A glutamate sat in a short loop between two strands of the target, with an aspartate close by on either side, making a compact patch of negative charge. The target was an anticodon-binding domain-containing protein from Methylobacterium, possibly a single domain of it, and the binder was an antibody Fv. Every structure and outcome described here reflects how a prediction model saw the interface, and none was measured in a laboratory.

Target sequence: MDSGSRRATAALLARLKEGLAAGYDQFVIGPDEMAAAYGVGAQTEILQDLGPGWHVRYDEGDLIVSRNIPKEAAIDQVEQKLTEIVLSLG

Starting antibody: VH: QVQLKESGPGLVAPSQSLSITCTVSGFSLTDNDIHWVRQPPGKGLEWLGVISYFGTVNYNSALMSRLSINRDNSKSQVFLKLNSLQTDDTAIYYCARGNFFSPIELEYWGQGTLVTVSA VL: DIQMTQSPASLSASVGETVTITCRASENINYNLAWYQHKQGKSPQLLVYNADNLAEGVPSRFSGSGSGTQFSLKINSLQPEDFGSYYCQHATSRRVTFGGGTKLEIK

Backbone model:
């Protein structure tokens, strides 16, 4: 896993956090972005990062990621993982 | 405050190339997709392409042989180039910010810049 | 590619009336449909996303509905500021398709 892939994952998680704070509960993630962040098997990898309170499905080549937990808990989960990744890059 | 502003040449001759710059502020290009959309006079909106926050570019298939989208993240600028201009390329050109939550959510738009292609 | 067929192409109505604009997708697009308003001399404005969610700041007299291949935008109790053009849109992360538009004019 190179630092470019870890940076792409951090950017993805930062975008999810911003969207959650703005009131969105569902996110569309394109295949090129998922490949950059997680590579092959991206659906499984993002669920491991986000945890059990999330639902992921495939739609027209995109991954659709939605929260099944309260907004505040979802923000905390994403922020915790984002912090983890950012620290590993430094 | 999120802002986008297009800057283009105004008048261009056929067969030449069009270059438009979208300058953004209030957000980072490394976190946001930027789309290009145009509206010819008396016609509807036509999507031209997108550069993703990661730098991947996708084009309208009808125009892709003539289109190029690039960016300079450090200058907060996105560039549209359209080659081999025809008079029906006359339009108001917009840049718009996508949303990673849904790429179909063009929430913020520039004011647009009119480009006239005339002999 | 998916085609978006929008109707009517033009519509005349009076202030206070309720109007409905429709959009048909050439294949099932689930809920992946947005509506935009575009007034002459202004930039387009997002009204509805995911078929029925109002964008921030959009008045509640606007509502979207539908799924699959058939979608509608309803404007209750038209106001003078509602006259202009309306576009439906389908998109993925890699492609955006607009409908042909509906021009809403004051009667």
């Amino acid at each position: 896993m190179d630092s470019g892939s870890r940076r792409a994952t951090a950017a993805l998680l930062a975008r999810l956090k911003e969207g959650l704070a703005a009131g969105y509960d569902q996110f569309v993630i394109g295949p090129d972005e998922m490949a950059a962040a997680y590579g092959v098997g991206a659906q499984t990898e993002i669920l491991q990062d986000l945890g059990p309170g999330w639902h992921v499905r495939y739609d027209e080549g995109d991954l659709i990621v939605s929260r099944n937990i309260p907004k505040e808990a979802a923000i905390d989960q994403v922020e915790q993982k984002l912090t983890e990744i950012v620290l590993s890059l430094g | 405050q999120v802002q986008l502003k297009e800057s283009g040449p105004g008048l261009v001759a056929p067969s030449q190339s069009l270059s438009i710059t979208c300058t953004v502020s209030g957000f980072s290009l490394t976190d946001n997709d930027i789309h290009w959309v145009r509206q010819p006079p008396g016609k509807g909106l036509e999507w031209l392409g997108v550069i993703s926050y990661f730098g991947t570019v996708n084009y309208n298939s009808a125009l892709m042989s003539r289109l190029s989208i690039n960016r300079d993240n450090s200058k907060s600028q996105v560039f549209l180039k359209l080659n081999s201009l025809q008079t029906d390329d006359t339009a108001i050109y917009y840049c718009a910010r996508g949303n990673f939550f849904s790429p179909i959510e063009l929430e913020y738009w520039g004011q647009g810049t009119l480009v006239t292609v005339s002999a | 590619d998916i085609q978006m067929t929008q109707s009517p192409a033009s519509l005349s109505a009076s202030v206070g009336e309720t109007v409905t604009i429709t959009c048909r997708a050439s294949e099932n697009i689930n809920y992946n449909l947005a509506w935009y308003q575009h007034k002459q001399g202004k930039s387009p404005q997002l009204l509805v996303y995911n078929a029925d969610n109002l964008a921030e700041g959009v008045p509640s007299r606007f509502s979207g509905s539908g799924s699959g291949t058939q979608f509608s935008l309803k404007i209750n109790s038209l106001q003078p500021e509602d006259f202009g053009s309306y576009y439906c849109q389908h998109a993925t992360s890699r492609r955006v398709t607009f409908g042909g538009g509906t021009k809403l004019e004051i009667k």

Residues are numbered sequentially along each chain, and antibody residues are marked heavy or light. The loop glutamate was target Glu60, flanked by Asp59 and Asp62. In the starting model, light Asn32, His90 and Ser93 hydrogen-bonded to Asp59, Glu60 and Asp62, respectively. Heavy Phe100 rested on target Arg15, while heavy Phe101 and light Tyr49 lay against target Tyr24. CDR-H2 reached the helix carrying target Asp32 and Glu33. Each candidate was built on the best design so far, called the template, and compared with it.

The first candidate carried light Asn32Met, in CDR-L1, and was predicted to bind more tightly. Methionine gave up the hydrogen bond to target Asp59 and only grazed Gln26, Val28, Arg57, Asp59 and Ile64. Next door, light Tyr31 gained a hydrogen bond and packing with target Gln26, while heavy Phe54 lost touch with target Ala8. A flexible, nonpolar side chain may have suited this partly hydrophobic strand surface and let its neighbour settle. This candidate became the template.

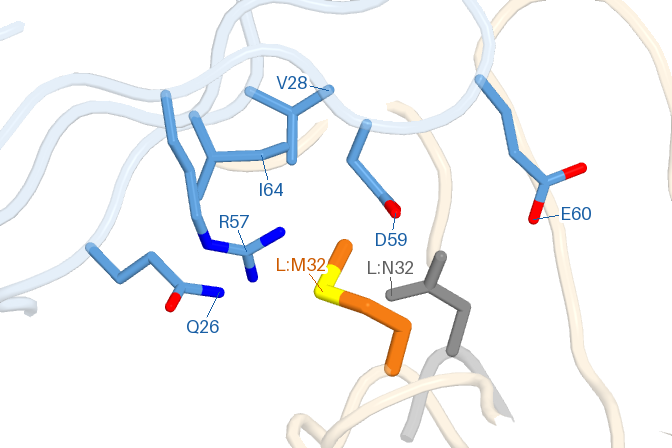
Light Asn32Met is shown near target Gln26, Val28, Arg57, Asp59 and Ile64, with the old side chain gray, the new one orange and target residues blue. The close-ups each come from a single predicted structure, whose polar contacts are dashed; the text goes by what most predictions agree on, which may be fewer bonds.

Light Thr92Tyr, in CDR-L3, was predicted to be severely damaging. Threonine had packed against target Glu60, but with tyrosine the model could no longer place the antibody reliably. The ring was plausibly too large for the space beside the acidic loop, and the template was kept.

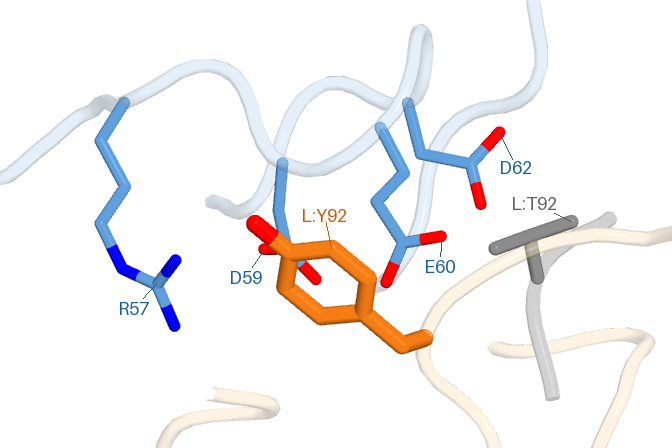
Light Thr92Tyr is overlaid on the template's pose, near target Arg57, Asp59, Glu60 and Asp62.

Heavy Tyr53Gly and heavy Phe101Leu, tried together, were predicted to be tolerated, leaving binding about the same. In CDR-H2, glycine lost the tyrosine's packing on target Glu33. In CDR-H3, phenylalanine had spread across target Glu18, Gly19, Tyr24 and Phe27, whereas leucine kept Tyr24 and made a backbone hydrogen bond to Arg15. Both changes may have been mild, or one may have offset the other. Neither was carried forward.

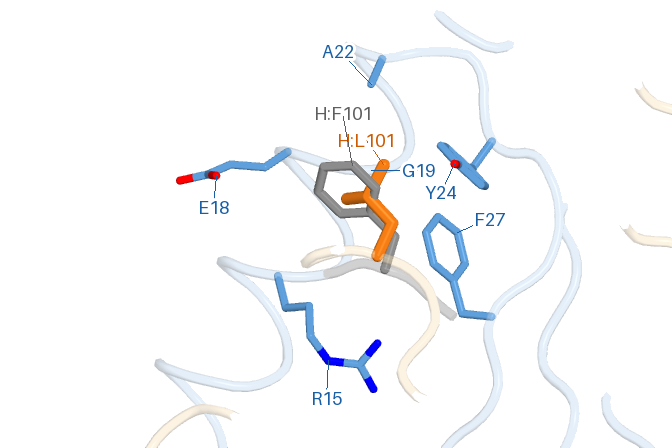
Heavy Phe101Leu is shown among target Arg15, Glu18, Gly19, Ala22, Tyr24 and Phe27.

A candidate pairing heavy Phe101Trp with heavy Ser102Gly was predicted to bind far more weakly. The phenylalanine had nestled between a target helix and the Tyr24 loop, and the serine had just brushed target Val28. With both replaced, no dependable binding arrangement emerged. Tryptophan may have overfilled the space, or glycine may have loosened CDR-H3, and the pair was set aside.

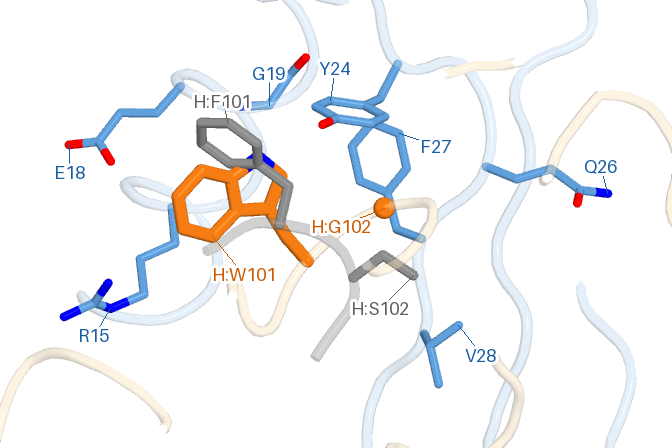
Heavy Phe101Trp and Ser102Gly appear with target Arg15, Glu18, Gly19, Tyr24, Gln26, Phe27 and Val28.

With light Thr92Arg, predicted binding became much weaker. A positive charge might seem a natural partner for target Glu60, on which threonine had rested, yet the modelled complex became uncertain. As with tyrosine, size offered the likeliest explanation, and threonine stayed.

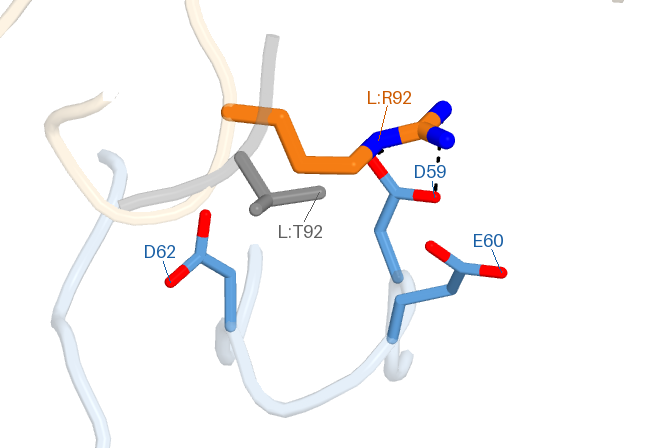
Light Thr92Arg is drawn beside target Asp59, Glu60 and Asp62.

Heavy Phe100Lys combined with light Thr92Asn was predicted to be advantageous. Where phenylalanine had leaned on target Arg15, lysine packed against Glu18 on the same helix and formed a salt bridge with it. Asparagine, close to threonine in size, preserved the packing on target Glu60 and added a hydrogen bond, something its amide is well suited to donate. Either replacement could have supplied the gain, and both entered the template.

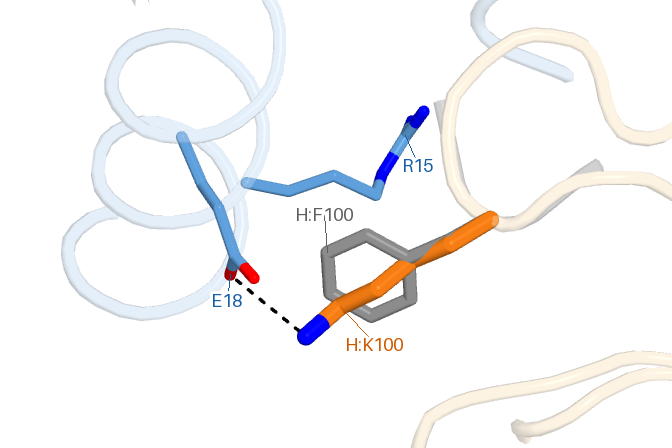
Heavy Phe100Lys is shown alongside target Arg15 and Glu18.

The next candidate introduced light Tyr31His and light Ser93Asp, and the prediction was for much weaker binding. The tyrosine had packed on and hydrogen-bonded to target Gln26 and Arg57, and the serine had bonded to target Asp62 through both backbone and side chain. The new pair yielded no trustworthy model of the complex. An aspartate facing Asp62 would be expected to repel it, although the histidine could also have contributed. The template was unchanged.

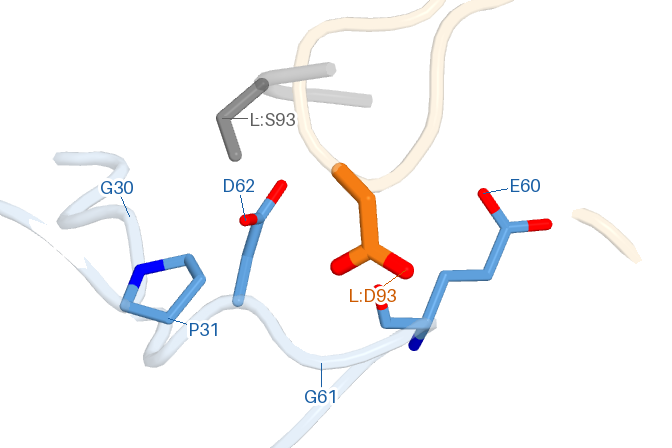
Light Ser93Asp is superimposed on the template's pose, near target Gly30, Pro31, Glu60, Gly61 and Asp62.

On its own, light Arg94Tyr was predicted to weaken binding. This CDR-L3 arginine had packed on target Pro31, hydrogen-bonded to the backbone of Glu60 and formed a salt bridge with Asp62. Tyrosine retained only the proline contact. The arginine's charged tip therefore seemed to matter beyond simple packing, and it was kept.

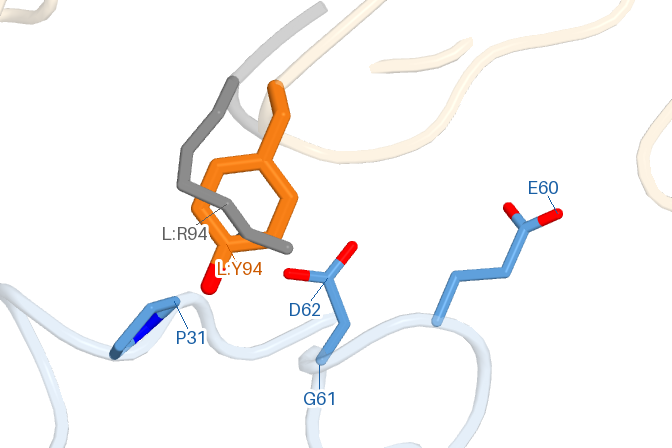
Light Arg94Tyr is shown with target Pro31, Glu60, Gly61 and Asp62.

Light Asn92Lys came next and was predicted to be highly damaging. Asparagine's hydrogen bond and packing with target Glu60 gave way to a complex the model could not resolve with confidence. Lysine thus behaved like arginine, suggesting that a complementary charge could not compensate for excess length here. Asparagine remained.

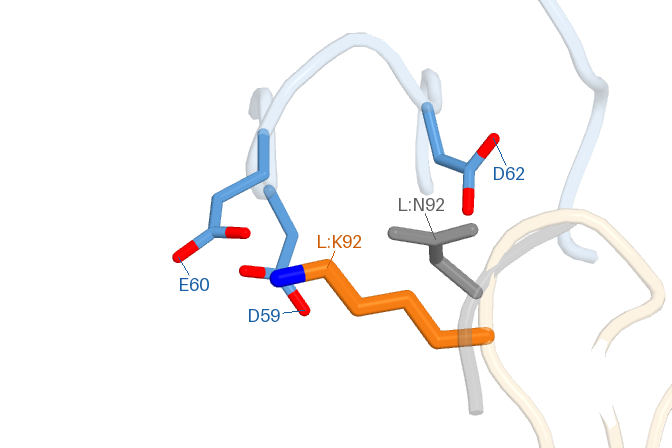
Light Asn92Lys appears next to target Asp59, Glu60 and Asp62.

Two isoleucine replacements, heavy Phe101Ile and light Arg94Ile, produced a candidate predicted to bind far more weakly. They removed the ring lying against target Tyr24 and Phe27 along with the charge paired with target Asp62, and no convincing docking was found. Losing the arginine had already looked costly, and isoleucine, which branches near the backbone, may have fitted heavy position 101 poorly. Their shares could not be separated, and neither was adopted.

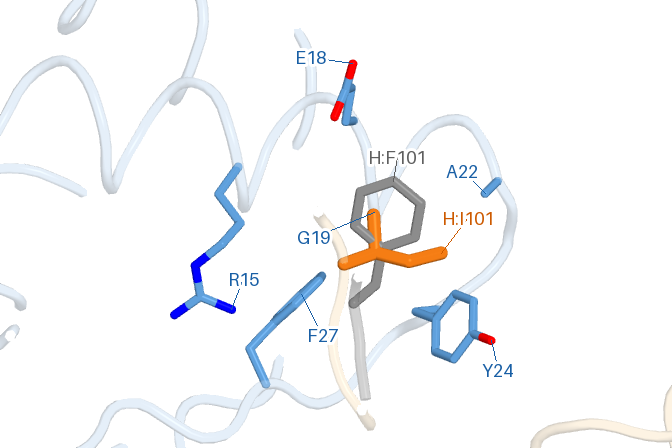
Heavy Phe101Ile is drawn among target Arg15, Glu18, Gly19, Ala22, Tyr24 and Phe27.

In CDR-L1, light Asn30His together with light Tyr31Asn was predicted to tighten binding. Position 30 traded a hydrogen bond to target Asp59 for packing on Arg57, whose flat guanidinium group can lie against a ring. Position 31 released Arg57 but kept a hydrogen bond to target Gln26. Elsewhere, heavy Ser102 gained packing on target Tyr24. Dividing these strand contacts between two residues may have improved the fit, and the pair passed into the template.

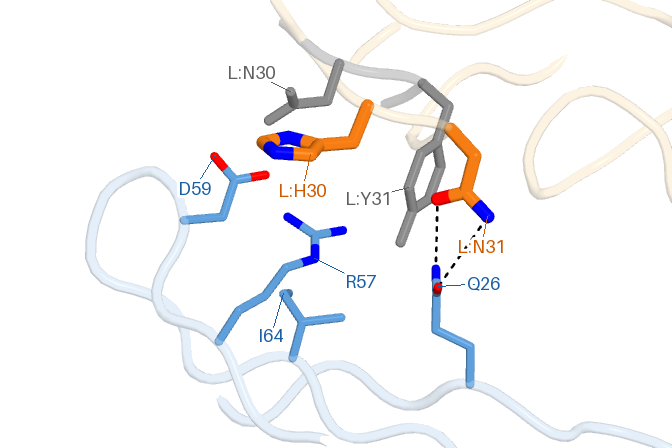
Light Asn30His and Tyr31Asn are shown with target Gln26, Arg57, Asp59 and Ile64.

For heavy Tyr53Val, the model predicted tighter binding. By then the tyrosine made only glancing contact with target Glu33, and valine made no consistent contact at all, although heavy Lys100 gained packing on target Arg15. The local contacts did not explain the gain. The ring may simply have been dispensable, which would also fit the earlier glycine candidate. Valine joined the template.

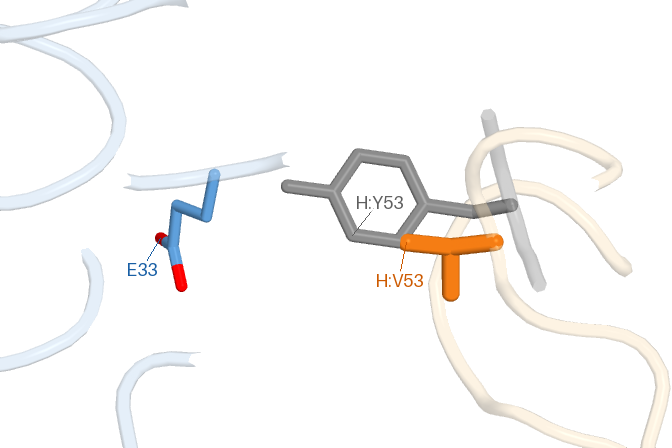
Heavy Tyr53Val is shown near target Glu33.

Light Asn92Lys, tried on this updated template, was again predicted to be severely damaging. Without the asparagine packed and hydrogen-bonded against target Glu60, the antibody's placement was once more unreliable. The intervening changes had apparently made no room for lysine, and the template stood.

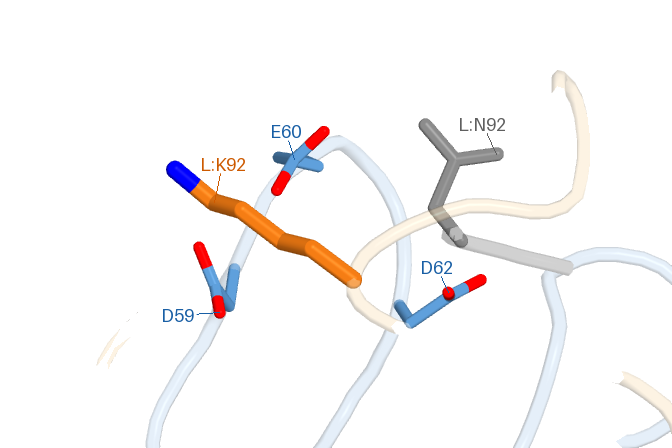
Light Asn92Lys is laid over the template's pose, beside target Asp59, Glu60 and Asp62.

When heavy Phe54Leu accompanied light Asn92Lys, the candidate was predicted to bind much more weakly. The phenylalanine had covered target Asp32 and Glu33, and the asparagine had held Glu60, but the candidate had no well-defined binding mode. Because the lysine alone had done the same, this said little about leucine. Both replacements were dropped.

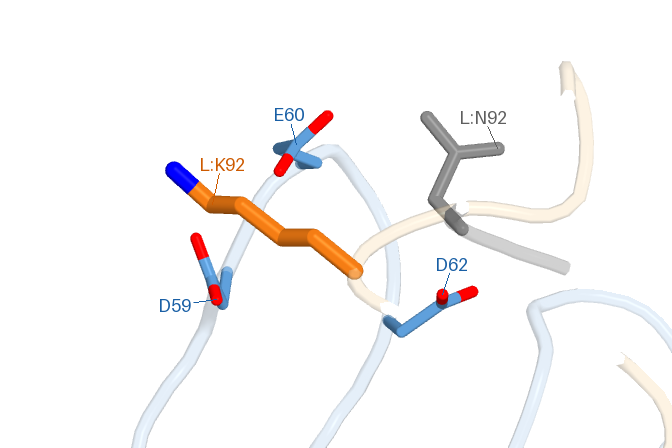
Light Asn92Lys is placed on the template's pose, with target Asp59, Glu60 and Asp62 drawn.

Heavy Ile104His, in CDR-H3, was predicted to weaken binding sharply. Isoleucine had made no lasting target contact, whereas histidine packed on target Val28, and heavy Phe101 picked up Ala22. However, heavy Asn99 lost its packing on target Tyr24, heavy Lys100 lost its packing on Arg15, and heavy Phe101 lost its backbone hydrogen bond to Arg15. Isoleucine may have supported the shape of the loop, so that the new contacts came at the expense of better ones. It was retained.

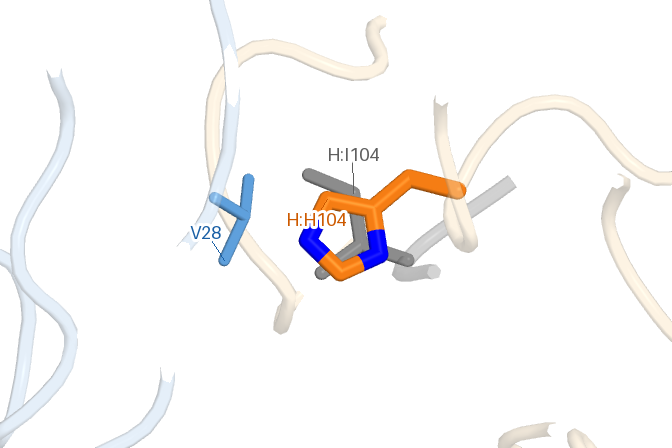
Heavy Ile104His is shown beside target Val28.

The best design overall was the template carrying heavy Tyr53Val and Phe100Lys with light Asn30His, Tyr31Asn, Asn32Met and Thr92Asn. It was predicted to bind far more tightly than the starting antibody, through a confidently modelled interface.

Its sequences were: VH: QVQLKESGPGLVAPSQSLSITCTVSGFSLTDNDIHWVRQPPGKGLEWLGVISVFGTVNYNSALMSRLSINRDNSKSQVFLKLNSLQTDDTAIYYCARGNKFSPIELEYWGQGTLVTVSA VL: DIQMTQSPASLSASVGETVTITCRASENIHNMLAWYQHKQGKSPQLLVYNADNLAEGVPSRFSGSGSGTQFSLKINSLQPEDFGSYYCQHANSRRVTFGGGTKLEIK

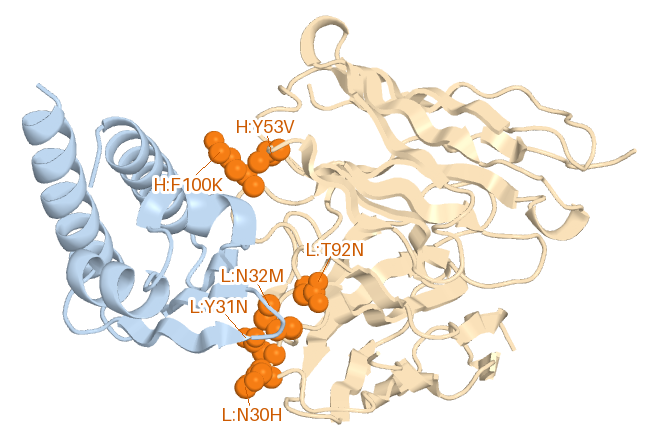
The whole final complex is shown with the target pale blue, the antibody pale orange and the side chains that differ from the start as orange spheres.

Against this target, the predictions favored a CDR-L3 closely fitted to the acidic loop: light His90 and a compact, polar Asn92 at target Glu60, light Ser93 at Asp62, and a positively charged light Arg94 reaching the Glu60 backbone. In CDR-H3, they favored heavy Lys100 opposite target Glu18 and a medium-sized hydrophobic side chain at heavy 101 against Tyr24, with phenylalanine retained and leucine tolerated in a pair. They also favored light His30 and Asn31 along target Arg57 and Gln26, methionine at light 32 and valine at heavy 53, while heavy Phe54 and Thr56 stayed against the Asp32 helix.

The clearest things to avoid were long or bulky side chains at light 92, even positive ones, tyrosine in place of light Arg94, and histidine in place of heavy Ile104. The predictions also cautioned against aspartate at light 93 and tryptophan or isoleucine at heavy 101, though these were tested only alongside other replacements.